Side-chain changes in a minibinder against a Periweissella dehydratase

The target is 3-hydroxyacyl-[acyl-carrier-protein] dehydratase from Periweissella.

Target sequence: MSDEVILDSVAIQKILPHRYPMLMIDQVVGLEPGVSCTAIKNVSVNEEIFVGHFPGDPVLPGAFVIEALAQTGAVALLSMPEFEGKTAYFGGIKTAKFRKMSKPGTQLRLEVTLDKIRGNIGQGKGIAYIGTKKAVDAELTFVIG

Starting binder sequence: SRREELFEEILKHFPPEQREEFKRLYKELRNTDIAEEAFEIILAALSGEPYNDDDDYRPSTMSPKSILHFLKLQLRSYRAYR

Predicted complex (target, then binder):
């Protein structure tokens, strides 16, 4: 399988303000500005969060997967010419469903599709996959500033 | 304010002995533009539908310690960007 890398980590940092240690997405492998973004996060045993979540049983906390989805959606929004140089703030979540745990060694495929953009507010649906199975899905709202 | 409301709601998830650390971290976050979004993400993780395939081993999606780690990482990222 070869998803071509559209944006590597350096390119992502030119779009997003997130830096180590909260830059969650490693690569963008699908991008249609204003419409959708597909990103990859590799969950590594070496992440600090696993010291406490949970001792002897490392599981990536749900908030980190949602943060990764938020960053994926922000790429779709901020890659639009009219929003270049702006910041996308996370405006809220309507729903969140946690179906499968993400553990070290897991590759998350993060797919966000934007449903509507009205002024400076964007809305979309995000799904994190492990292989073919949905691990997390949520409805996301962004505020562009 | 909204960030105070979110802070108070998250605080309820901490045992009393861990609340002071969260309160100290809030003082650092309250002056940043990332506080509300970080808190919204935490509450969504805490209130979302729990894992439904294995009831015996479905802990909360976050612990008090993981909440503190998430916020510390958010602050470090915020401070690294300029």

However plausible they seem, all the structures and binding effects described here are predictions, not measurements.

Round 1 takes the starting design as the template and introduces E37A, Y51E and Y81H. Taken together, these changes appear about neutral for predicted binding. Binder Tyr51 lies along target residues Phe98 to Met101, with a backbone hydrogen bond to Phe98. Glutamate loses that bond but forms a salt bridge with target Lys97, while binder Tyr57 takes over much of the vacated surface, which may compensate. Binder Ala37 keeps target Phe90 but loses Tyr89, and binder His81 stays against target Pro17 and Arg19. The template is unchanged.

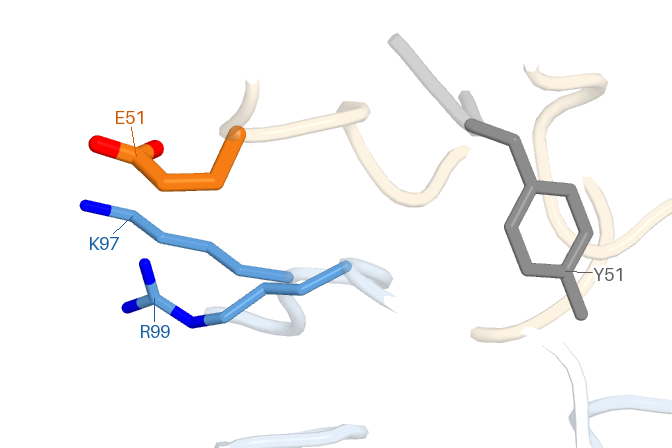
Y51E beside target Lys97 and Arg99, with the old binder laid onto the new pose, the old side chain gray, the new one orange and target residues blue. Dashes in these pictures mark polar contacts in a single prediction; some don't hold up in repeat predictions, and the text doesn't count them.

Round 2 combines E49W, R76V and Y81W. Binding after these changes is predicted to be weaker, and they are dropped. The variant cannot be placed reliably, so only the old contacts offer clues. Valine cannot reproduce the salt bridge from binder Arg76 to target Glu48, and the tryptophans may fit poorly near target Lys97 and Pro17, but these effects cannot be separated.

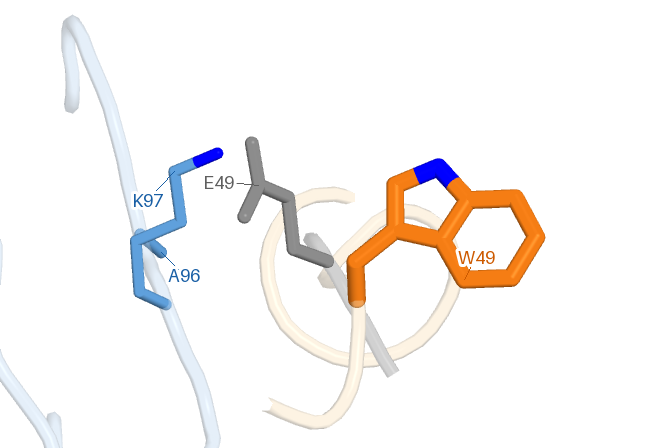
E49W with target Ala96 and Lys97.

In round 3, the D53S, T61S and F70L changes seem to hurt predicted binding severely, leaving no dependable model of the complex. In the template, binder Phe70 rests against target Met22, Ala63, Phe64 and Glu67, and binder Thr61 against target Phe98. Shrinking both plausibly loosens this largely nonpolar packing, although the peripheral D53S could also contribute.

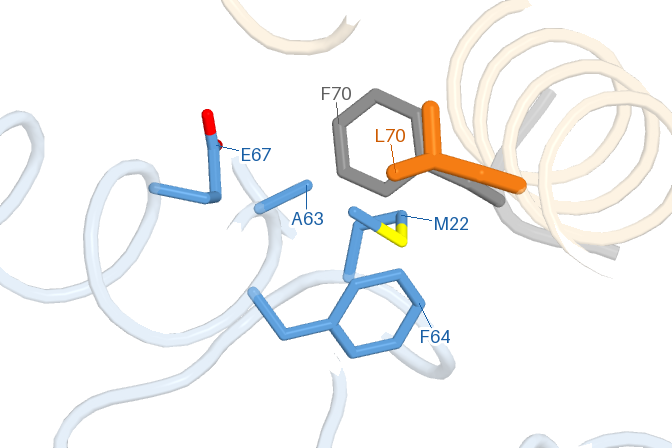
F70L among target Met22, Ala63, Phe64 and Glu67.

Following S77G in round 4, the target is expected to be bound less well than by the template. Binder Ser77 hydrogen-bonds to the backbone of target Arg19 and touches Met22, whereas glycine only grazes target Pro21. The hydrogen bond from binder Asp33 to target Tyr89 also disappears. Both the missing hydroxyl and the low helix propensity of glycine are reasonable explanations.

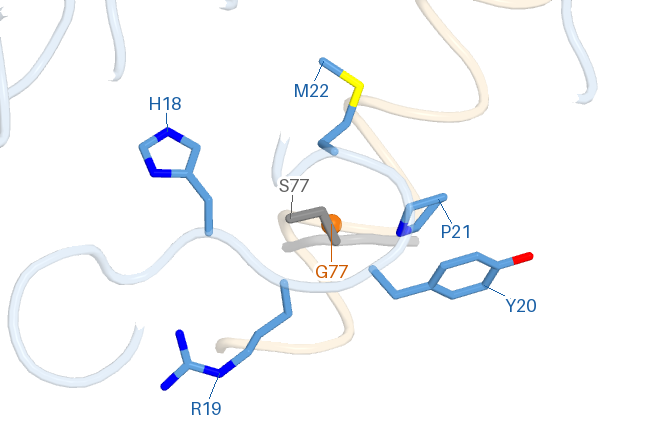
S77G beside the target segment from His18 to Met22.

Round 5 tests E37M, which on its own is predicted to be roughly binding-neutral and is not retained. Binder Glu37 lies against target Tyr89 and Phe90, and methionine keeps only the latter. Together with the alanine of round 1, this suggests that the position does not need a negative charge.

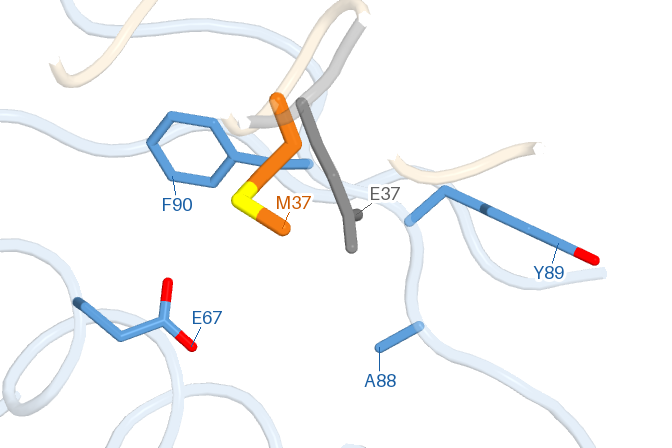
E37M near target Glu67, Ala88, Tyr89 and Phe90.

Round 6 brings Y57K, T61I and M62S, after which computed binding is much weaker and the binder's placement uncertain. In the template, the backbone of binder Thr61 hydrogen-bonds to target His53 and Gly62, while binder Met62 covers target Pro61 and Ala63. Isoleucine may disturb this close approach, and serine offers little of methionine's nonpolar surface, but no single change can be blamed.

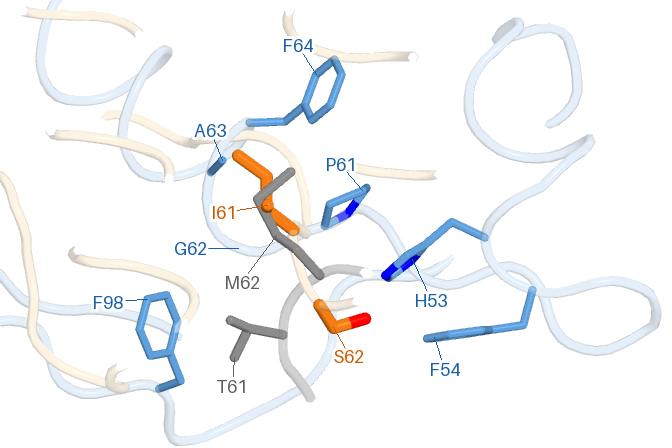
T61I and M62S laid onto the template's pose, near target His53, Pro61, Gly62, Ala63 and Phe98.

The L73A change of round 7 seems to do great harm to predicted binding. Binder Leu73 sits on a hydrophobic patch formed by target Pro21, Met22 and Phe64, and with alanine no reliable bound arrangement emerges. A methyl group is probably too short to reach the patch. Because the change is made alone, it identifies position 73 as important.

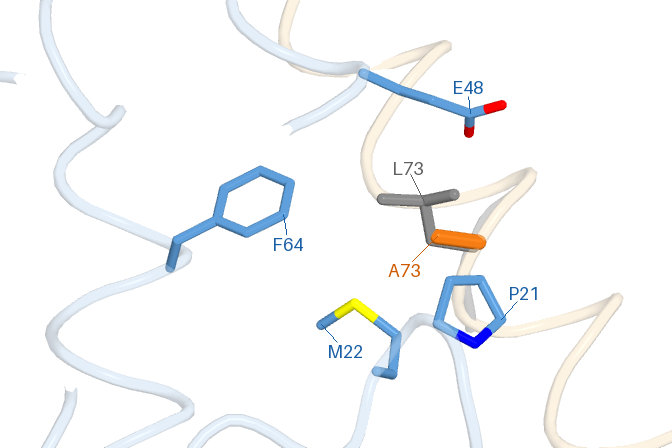
L73A laid onto the template's pose, with target Pro21, Met22, Glu48 and Phe64.

Following I41L, Y51L and H69R in round 8, the target is predicted to be bound about as well as by the template, which stays in place. The binder shifts, however. Its residue 41 exchanges target Ile66 and Phe90 for Met22 and Phe64, its Leu51 finds no lasting partner, and its Arg69 forms a salt bridge with target Glu48, replacing histidine's contact with Ile49. Contacts with target Tyr89 give way to others at Pro17 and His18, so gains and losses may cancel.

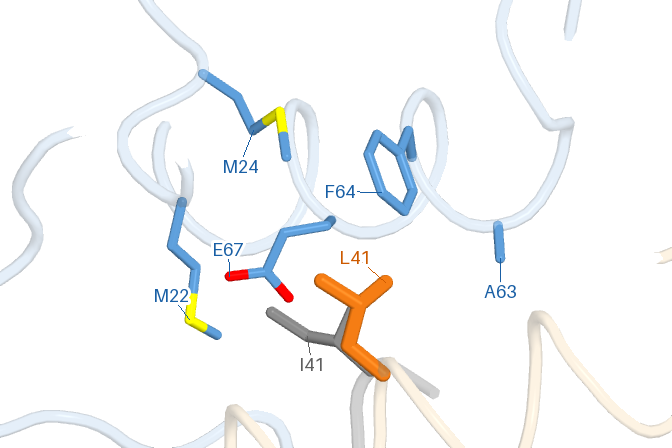
I41L near target Met22, Ala63, Phe64 and Glu67, with the old binder laid onto the new pose.

Round 9 introduces D53W, S60D and F70Y. As a set, they appear strongly unfavorable to predicted binding, and the complex cannot be modelled with confidence. Binder Asp53 and Ser60 have little contact to lose, which casts suspicion on position 70, where a new hydroxyl would have to fit near target Met22 and Phe64. The loop changes could still act through conformation or charge.

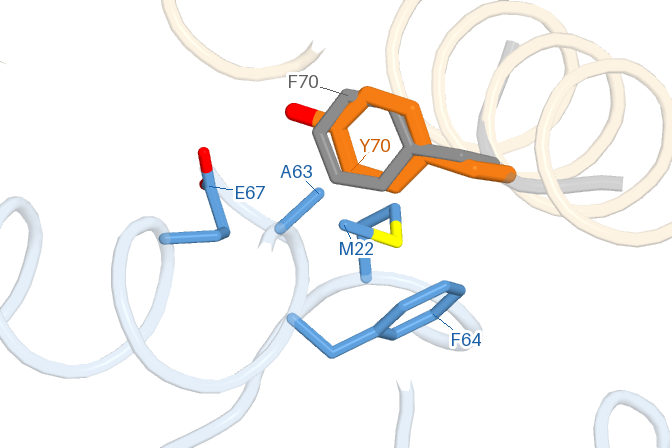
F70Y laid onto the template's pose, among target Met22, Ala63, Phe64 and Glu67.

In round 10, binding after E37R, A45M and L73I is computed to be weaker, with no trustworthy structure to show why. Methionine may be too large where binder Ala45 meets target Ala63, and beta-branched isoleucine may cover the target's Pro21 patch less well than leucine. The effect of arginine near target Phe90 is unresolved.

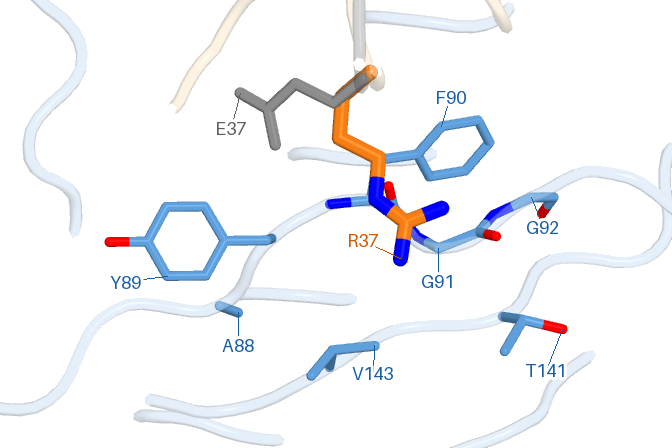
E37R laid onto the template's pose, near target Ala88 to Gly92, Thr141 and Val143.

The T61Y, S63Q and F70I changes of round 11 seem very damaging to modelled binding, and the variant has no well-defined placement. Tyrosine adds bulk where the binder loop closely approaches target Gly62, and isoleucine removes the ring facing target Phe64. Either could be responsible, as could the longer side chain at binder position 63.

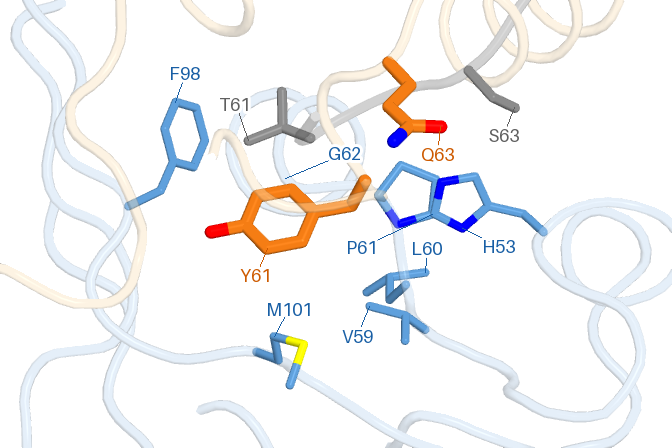
T61Y and S63Q near target His53, Pro61, Gly62, Phe98 and Met101.

Following D33L, N52Y and Y81I in round 12, the target is expected to be held more weakly than by the template. Binder Leu33 still touches target Tyr89 but cannot make aspartate's hydrogen bond. Binder Ile81 keeps target Pro17 but loses Arg19, and binder Tyr52 merely brushes target Arg99. These losses at the edges of the interface may add up.

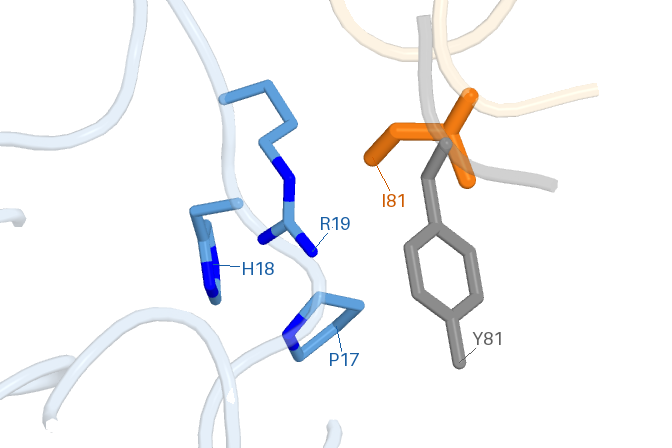
Y81I beside target Pro17, His18 and Arg19.

Round 13 tests L73F. Taken on its own, it appears to favor predicted binding strongly, and the variant becomes the template. Binder Phe73 keeps leucine's contacts with target Pro21, Met22 and Phe64 and extends to Glu48 and Ile49. The larger, flat ring probably fills a surface that leucine covers only partly, consistent with the loss seen with alanine.

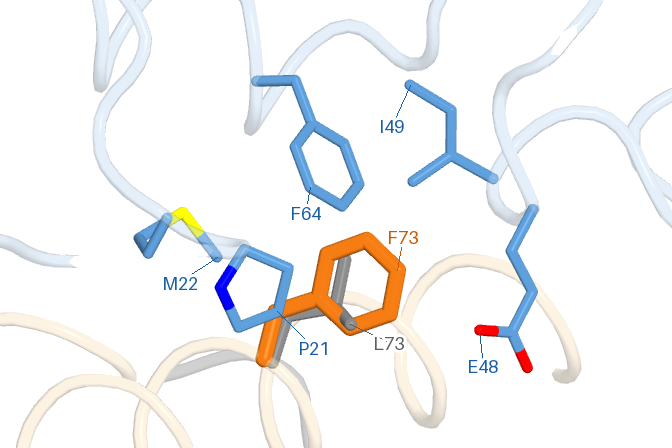
L73F among target Pro21, Met22, Glu48, Ile49 and Phe64.

Round 14 applies S63H, F73I and Q74F to this template. Predicted binding is then far weaker, and no convincing complex forms. Besides removing the ring at position 73, the changes replace binder Gln74, which hydrogen-bonds to target Glu67, and binder Ser63, which hydrogen-bonds to target Gly52 and His53. Packing and polar pairing probably suffer together.

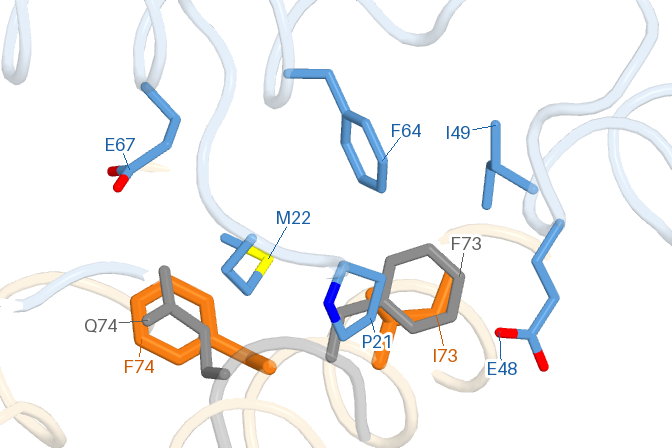
F73I and Q74F with target Pro21, Met22, Glu48, Ile49, Phe64 and Glu67.

In round 15, the A45V change seems to hurt predicted binding and is discarded. Binder Ala45 fits against target Gly62 and Ala63, whereas valine touches Ala63 and Phe98. The backbone hydrogen bonds from binder Glu49 and Tyr51 to target Phe98 are also lost. Crowding is a likely cause, and would fit the result with methionine in round 10.

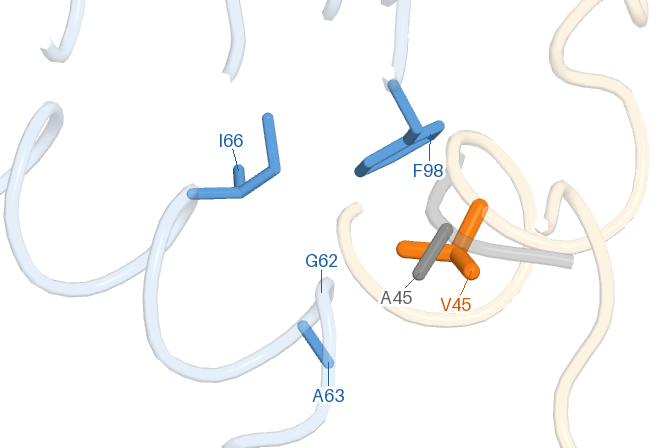
A45V beside target Gly62, Ala63, Ile66 and Phe98.

Following E37S, Y57R and P59A in round 16, the target is predicted to be bound better than by the template, and all three are kept. Where binder Tyr57 has no stable partner, arginine forms a salt bridge with target Asp57, despite the like charge of target Lys103 nearby. Binder Ser37 preserves a hydrogen bond to the backbone of target Phe90, and binder Ala59 still touches target Met101. The salt bridge may explain the gain, though it is not tested alone. Binder Glu49 loses its backbone bonds to target Ala96 and Phe98, so these appear dispensable.

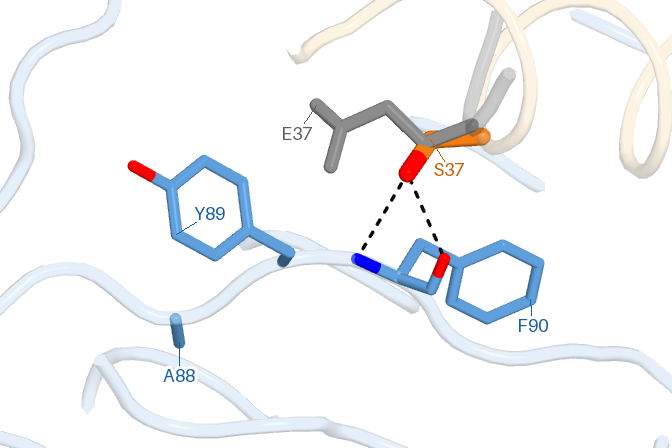
E37S beside target Ala88, Tyr89 and Phe90.

The best design overall carries E37S, Y57R, P59A and L73F. Its interface is modelled with confidence, and its predicted binding is far better than that of the starting design.

Final sequence: SRREELFEEILKHFPPEQREEFKRLYKELRNTDIAESAFEIILAALSGEPYNDDDDRRASTMSPKSILHFLKFQLRSYRAYR

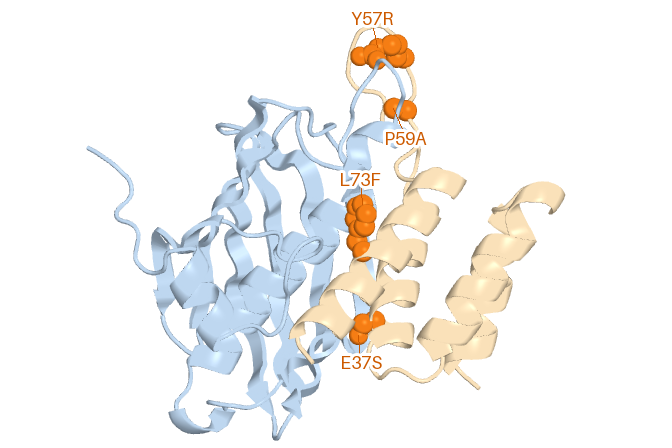
The final complex, with the target pale blue, the binder pale orange and the side chains that differ from the start as orange spheres.

The predictions favor a binder that covers the nonpolar surface around target Pro21, Met22, Ala63 and Phe64. The clearest preference is for phenylalanine at binder position 73. Binder Phe70 and the Thr61 and Met62 loop also appear worth preserving, although they are only ever changed in combination. Position 45 is best kept as small as alanine, and position 77 does better with a serine that can bond to the backbone of target Arg19.

Around this core, the favored design pairs binder Asp33 with target Tyr89, binder Gln74 with target Glu67, binder Arg76 with target Glu48 and binder Arg57 with target Asp57, though none of these pairs is tested in isolation. Binder positions 37 and 51 are comparatively tolerant. The predictions argue against shrinking residue 73, placing glycine at 77 or adding bulk at 45, and more tentatively against replacing Thr61 or Phe70, or exchanging the paired polar side chains for hydrophobic ones.